Antibody Fv designs against a Shouchella DUF3977 family protein

The target was a DUF3977 family protein from Shouchella, possibly a single domain of it. The site lay mostly on its strands and took in some adjoining loops. All structures and outcomes here came from model predictions, and none was measured.

Target sequence: MKYIECGWGNRWVLRTEVEHRDGSETEYRGWKGPVSVQSVYFRLWVGQTILILDSKEGWKRQQKTQSRFKCVVGLVSN

Starting Fv: VH: QVKLVESGGGVVQPGRSLRLSCEASGFFFSYGYMHWVRQAPGKGLEWVAVIFLYRDYEYYADSVKGRFTISRDNSKNTVFMQMDSLRAEDTAVYYCHRILKLHPDYDAYWGQGTLVTVSS VL: DIQMTQSPSTLSASVGDRVTITCRASQFINDKVAWYQQKPGKAPKLLIYKANILESGVPSRFSGSGSETHFTLTISSLQPDDVATYYCQETYLARTTFGQGTKVEIK

Residues were numbered sequentially along each chain, not by an antibody scheme. Binder residues are marked heavy-chain or light-chain, and the residues they contact are the target's. Each design was built on and compared with the incumbent, the best design so far, which was replaced only where stated.

Design 1. Heavy-chain Y57F/Y109S changed a CDR-H2 tyrosine resting against target R21 and a CDR-H3 tyrosine that grazed K64. In complex with the target, this variant was predicted to be affinity-neutral. Heavy-chain F57 still lay against R21, S109 had no stable contact, and heavy-chain D105 gained a salt bridge to R43. The ring alone seemed sufficient beside R21.

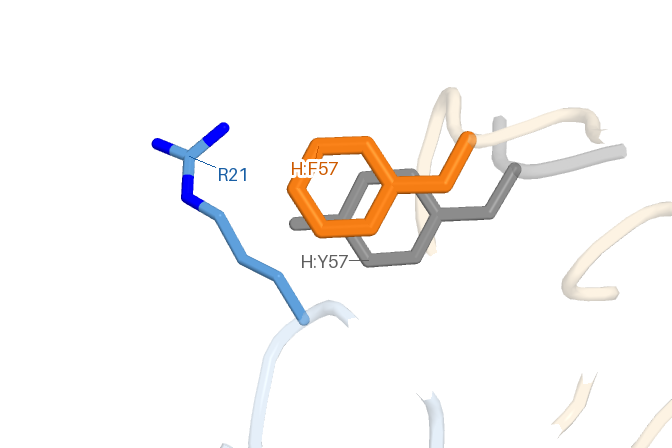
Heavy-chain Y57F beside target R21, with the old side chain gray, the new one orange and target residues blue. Throughout, dashed lines are the polar contacts of just the one model drawn; the description keeps to bonds found in a majority of the models.

Design 2. Heavy-chain P104A replaced a CDR-H3 proline lying against target W45. With it included, the binder was expected to track the incumbent closely. Alanine kept the W45 contact, so a small nonpolar group appeared to be enough.

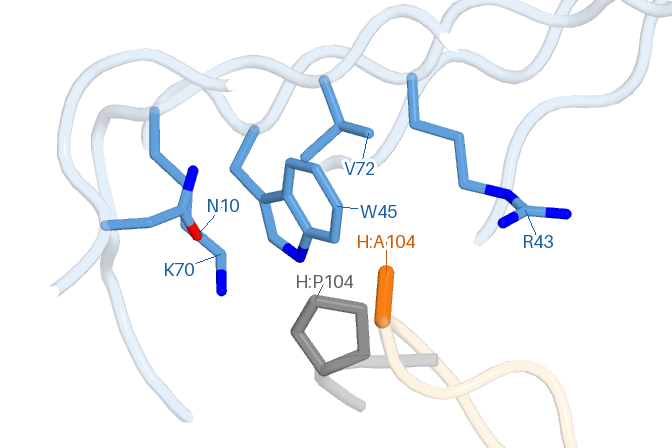
Heavy-chain P104A with target R43, W45 and K70.

Design 3. Heavy-chain G26R/F27Y changed CDR-H1 residues that only brushed target K60 and Q62. What followed for predicted binding was no net effect. The arginine grazed W59 and the tyrosine K60, while heavy-chain F28 lost contact with G58. Both positions probably lay too near the rim to matter much.

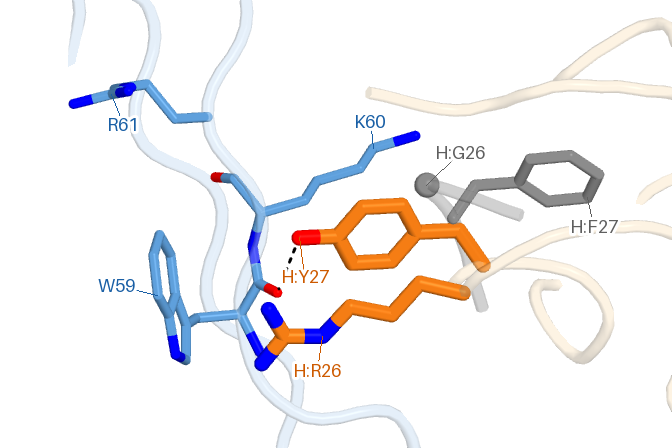
Heavy-chain G26R/F27Y near target W59, K60 and R61, with the old binder laid onto the new pose.

Design 4. Heavy-chain Y54L removed a CDR-H2 tyrosine that touched target M1 and hydrogen-bonded to E19. It left predicted binding about the same. Leucine only skimmed M1, Y3 and V76, and heavy-chain Y31 left V76, but heavy-chain F52 settled against E19. The hydrogen bond appeared dispensable, perhaps offset by that packing.

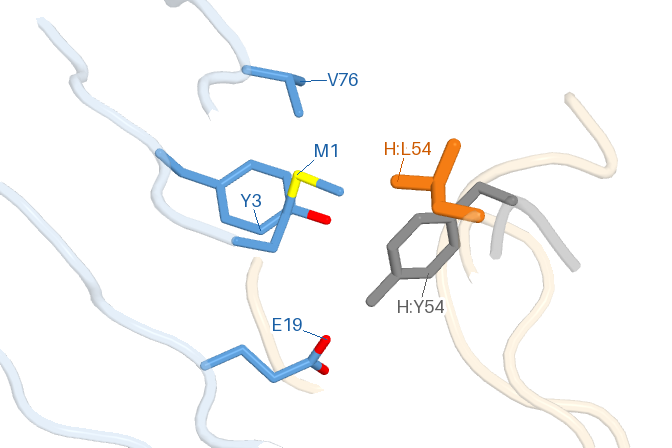
Heavy-chain Y54L with target M1, Y3, E19 and V76.

Design 5. Heavy-chain S30D changed a CDR-H1 serine in faint contact with target E57. The variant was predicted to reduce affinity sharply. No reliable pose emerged, so the cause was uncertain, but a carboxylate near target E57 and D54 would plausibly be repelled.

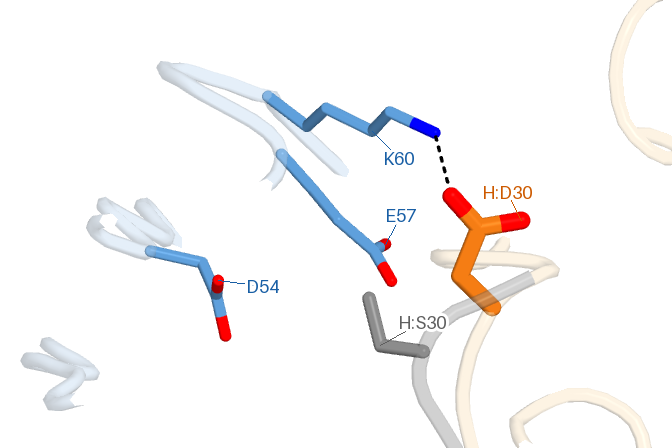
Heavy-chain S30D with target D54, E57 and K60.

Design 6. Heavy-chain Y54F/Y59L changed CDR-H2 tyrosines, the first touching target M1 and hydrogen-bonding to E19, the second to the R21 backbone. With both included, the binder was expected to underperform the incumbent. Phenylalanine lay against M1 and E19, while leucine made no lasting contact. Since design 4 tolerated losing the E19 bond, the R21 bond was the likelier loss, though neither change was tested alone.

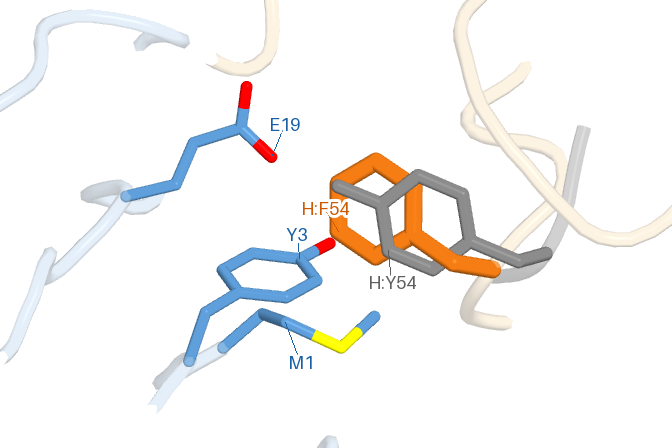
Heavy-chain Y54F with target M1, Y3 and E19.

Design 7. Light-chain A94Y enlarged a CDR-L3 residue whose backbone hydrogen-bonded to that of target D22. The predicted consequence was impaired binding. Tyrosine kept that bond and pressed against R21, D22 and G23, but heavy-chain Y59 lost its bond to the R21 backbone. The ring may have crowded this loop, costing more than its packing returned.

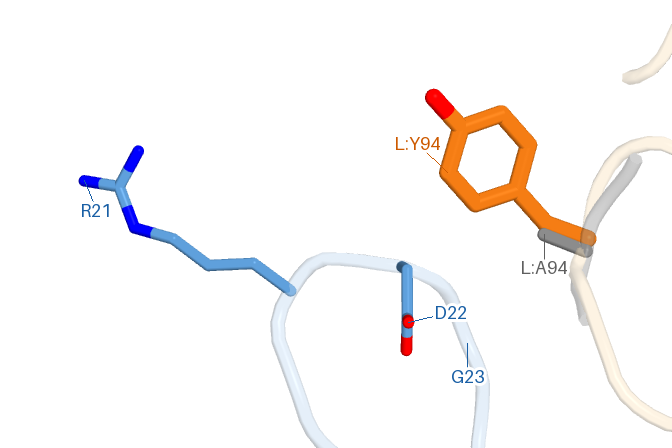
Light-chain A94Y with target R21, D22 and G23.

Design 8. Heavy-chain K101Q and light-chain L93A came together. The CDR-H3 lysine had hydrogen-bonded to the target G23 backbone and lain against E25, and the CDR-L3 leucine had touched D22. The pair made predicted binding much weaker. The complex could not be modelled with confidence. Losing a positive charge beside E25 was a plausible cause, but could not be separated from losing the leucine.

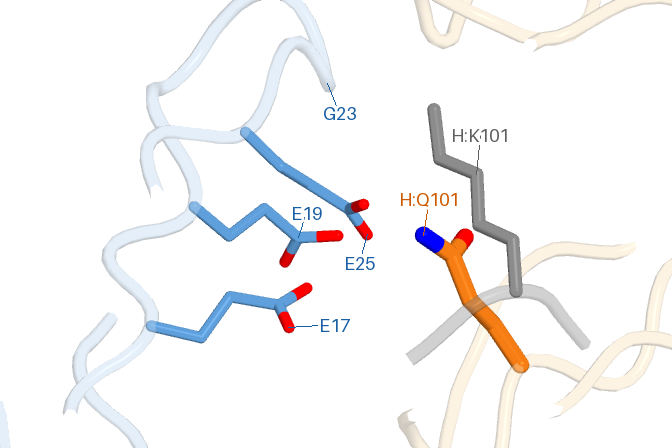
Heavy-chain K101Q with target E17, E19, G23 and E25, the variant laid onto the earlier design's pose.

Design 9. Heavy-chain Y31G removed a CDR-H1 ring resting on target V76. The variant was predicted to be affinity-neutral. Glycine made no steady contact, heavy-chain S30 moved against E57, and heavy-chain K101 lost its bond to G23. Neither that bond nor the V76 packing seemed essential in this pose.

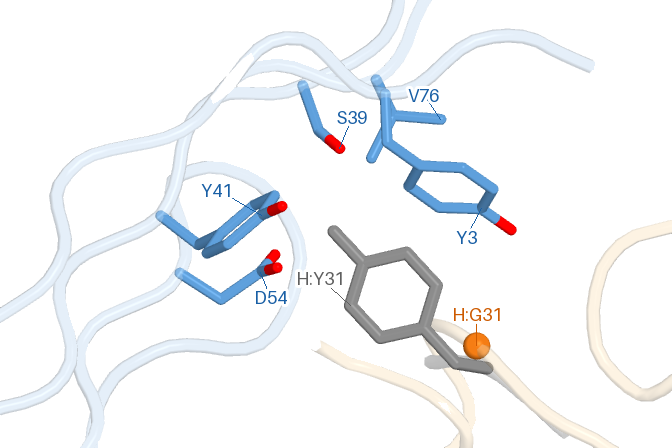
Heavy-chain Y31G with target S39, Y41, D54 and V76.

Design 10. Heavy-chain F28Y/Y57F added a hydroxyl to the CDR-H1 ring nestled against target I52, E57, G58, W59 and K60, and removed one from the ring beside R21. With these included, the binder was expected to fall behind the incumbent. Heavy-chain Y28 lost G58 and W59, while F57 kept R21. As Y57F had been tolerated in design 1, the added hydroxyl probably fitted poorly.

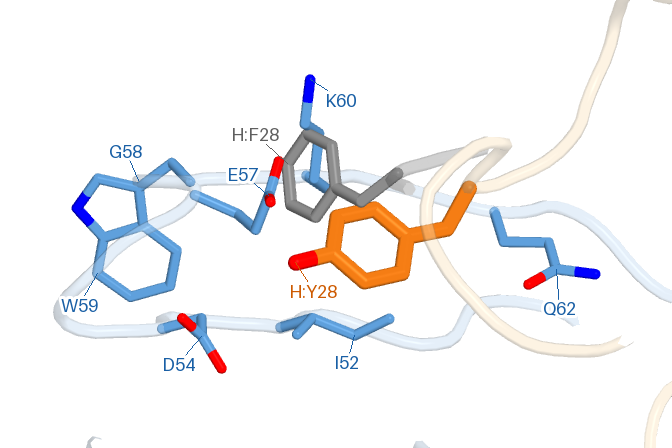
Heavy-chain F28Y with target I52, E57, G58, W59 and K60.

Design 11. Heavy-chain F28E put a carboxylate in place of that same ring, which lay against target I52 and E57 through K60. What followed was a predicted impairment of binding. No dependable pose was found. Together with design 10, this suggested a preference for a nonpolar ring, and nearby E57 may also have repelled the charge.

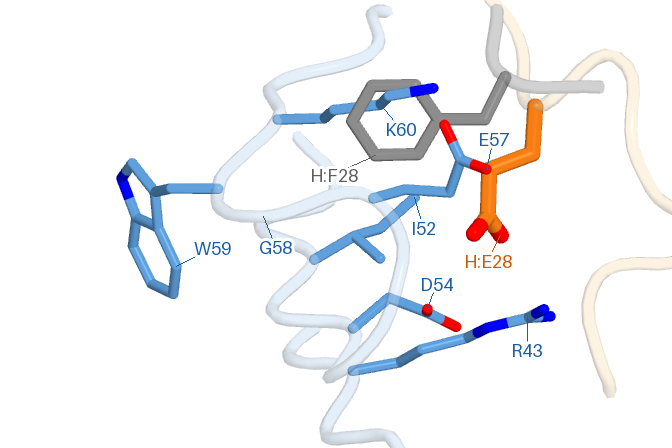
Heavy-chain F28E with target I52, D54, E57, W59 and K60.

Design 12. Heavy-chain Y33L/F52H changed a CDR-H1 tyrosine hydrogen-bonded to target E19 and a CDR-H2 phenylalanine that grazed E19, R21 and G23. The pair made little difference to predicted binding. The pose shifted, leucine had no stable contact, and histidine bonded to E19 while heavy-chain Y54 ceased to. The new bond may have offset the losses.

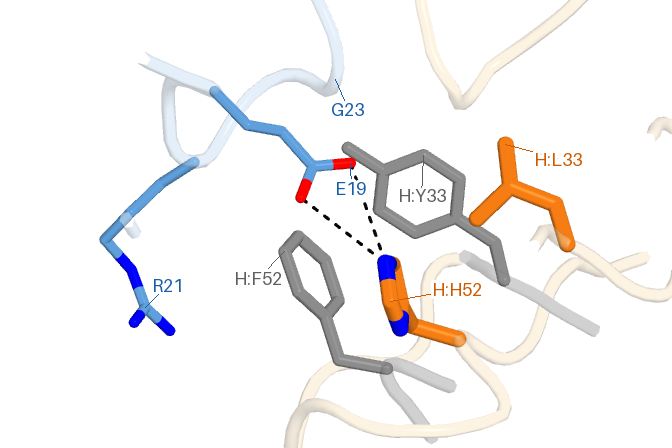
Heavy-chain Y33L/F52H with target E19, R21 and G23.

Design 13. Heavy-chain D107E lengthened a CDR-H3 acid that formed a salt bridge with target K64. The variant was predicted to enhance affinity and became the incumbent. Glutamate paired with K60 instead. Heavy-chain H103 gained a hydrogen bond to D54, heavy-chain L102 reached E17, and heavy-chain S30 met E57. The longer reach probably let CDR-H3 seat better on the strands.

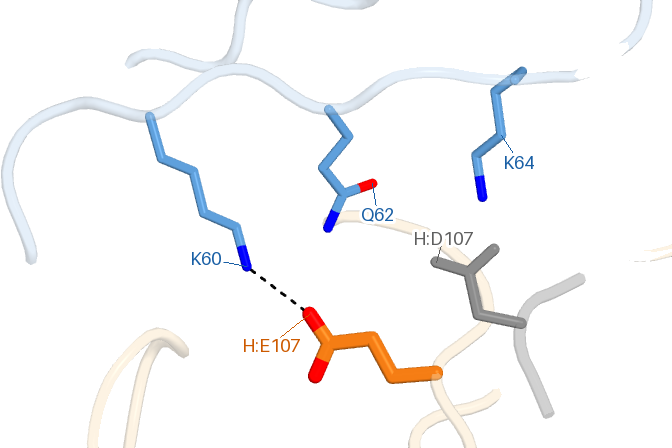
Heavy-chain D107E with target K60, Q62 and K64.

Design 14. Heavy-chain F52L replaced the ring that now brushed target H20, R21 and G23. With it included, the binder was expected to underperform the incumbent. Leucine made no steady contact, heavy-chain Y59 lost its R21 bond, and heavy-chain L102 left E25 while gaining a backbone bond to R43. A flat ring here, which histidine had preserved, may have supported neighboring contacts.

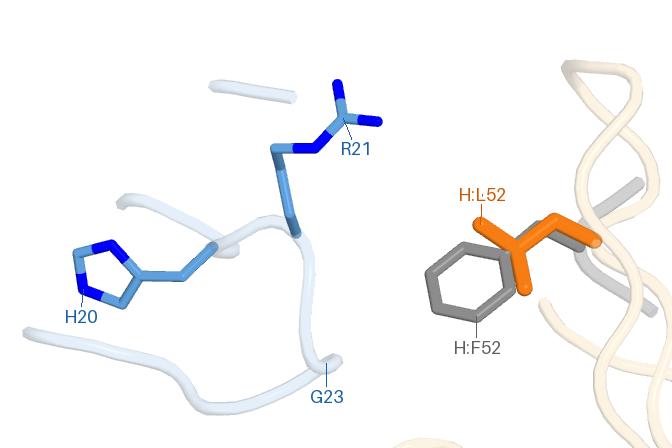
Heavy-chain F52L with target H20, R21 and G23.

Design 15. Heavy-chain D105Q and light-chain L54H changed a CDR-H3 acid, now paired with target K64, and a CDR-L2 leucine with a backbone hydrogen bond to T65. The predicted result was impaired binding. Glutamine bonded to R43 and Q62, histidine only grazed T65, and heavy-chain R55 lost its bond to N78. Light-chain E55 took over K64, apparently without making up the difference. Either change could have been responsible.

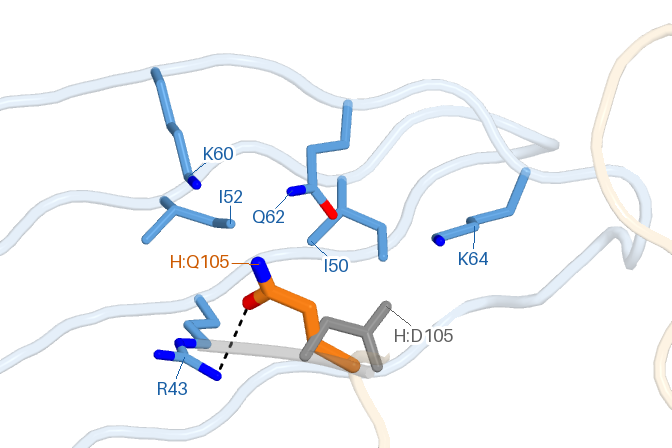
Heavy-chain D105Q with target R43, K60, Q62 and K64.

Design 16. Heavy-chain Y33F removed the hydroxyl from a tyrosine that both touched and hydrogen-bonded to target E19. It made predicted binding stronger and was carried forward. Phenylalanine lay against E19 and G23, and heavy-chain F52 closed onto R21. Snugger ring packing may have outweighed a hydrogen bond that had to compete with water.

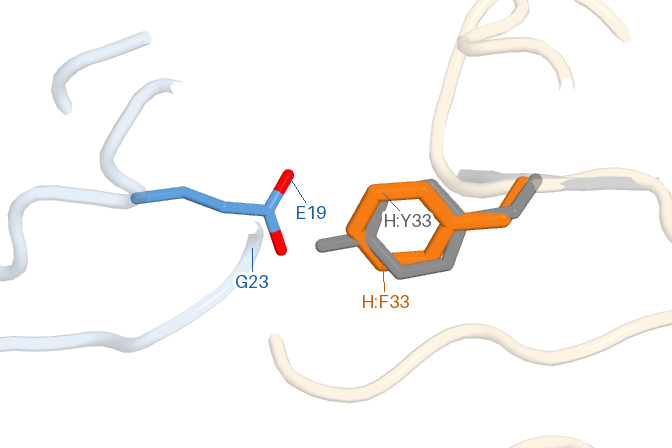
Heavy-chain Y33F with target E19 and G23.

Design 17. Heavy-chain H103Y and light-chain S56Y came together. The CDR-H3 histidine had touched target Y3 and Y41 and bonded to D54, and the CDR-L2 serine had touched K64. The variant was predicted to enhance affinity and became the incumbent. Heavy-chain Y103 kept those contacts and added R43, I52 and V76. Light-chain Y56 lay along Q63 and K64, with a backbone bond to T65. Broader packing probably outweighed losses elsewhere, including the bond from heavy-chain E107 to Q62, but neither change could be credited alone.

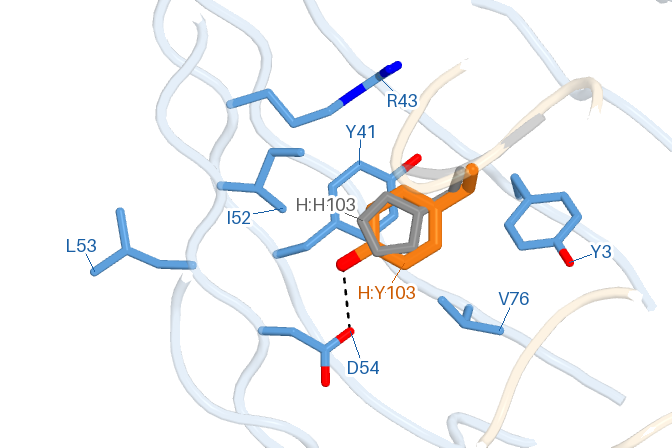
Heavy-chain H103Y with target Y3, Y41, R43, I52, D54 and V76.

Design 18. Heavy-chain K101Y replaced the lysine that bonded to the target G23 backbone and now formed a salt bridge with E25. With it included, the binder was expected to fall far behind the incumbent. Tyrosine found no stable contact, the pose shifted, and heavy-chain S30 lost K56 and E57. Consistent with design 8, the positive charge seemed to anchor CDR-H3.

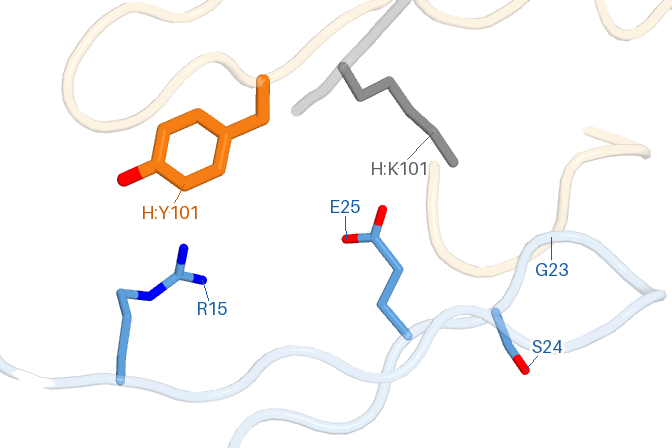
Heavy-chain K101Y with target R15, G23, S24 and E25.

The best overall was design 17, carrying heavy-chain Y33F/H103Y/D107E and light-chain S56Y. Its predicted binding was far better than the starting design's, and its interface was modelled with confidence.

Final Fv: VH: QVKLVESGGGVVQPGRSLRLSCEASGFFFSYGFMHWVRQAPGKGLEWVAVIFLYRDYEYYADSVKGRFTISRDNSKNTVFMQMDSLRAEDTAVYYCHRILKLYPDYEAYWGQGTLVTVSS VL: DIQMTQSPSTLSASVGDRVTITCRASQFINDKVAWYQQKPGKAPKLLIYKANILEYGVPSRFSGSGSETHFTLTISSLQPDDVATYYCQETYLARTTFGQGTKVEIK

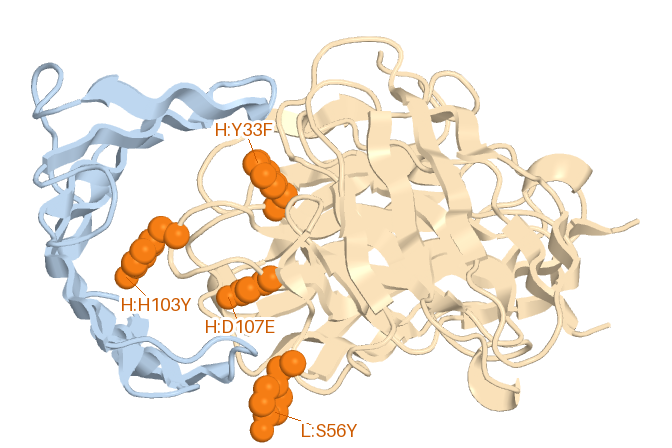
The final complex, with the target pale blue, the binder pale orange and side chains that differ from the start as orange spheres.

The predictions favored matched charges on CDR-H3: lysine at heavy-chain 101 for target E25, glutamate at heavy-chain 107 for K60 and, less certainly, aspartate at heavy-chain 105 for K64. They also favored aromatic packing, with phenylalanine at heavy-chain 28 against I52 and E57 through K60, phenylalanine at heavy-chain 33 against E19, and a ring at heavy-chain 52 near R21. Tyrosines at heavy-chain 103, across the strands, and light-chain 56, along Q63 and K64, were favored as a pair. Every design recorded as losing the bond from heavy-chain Y59 to the R21 backbone fared worse, which argued for keeping it.

The predictions disfavored an acid at heavy-chain 28 or 30, near target E57, an uncharged residue at heavy-chain 101, leucine at heavy-chain 52 and a bulky ring at light-chain 94. Heavy-chain positions 26, 27, 31, 54, 57, 104 and 109 tolerated change, though only the starting pose was tested for this.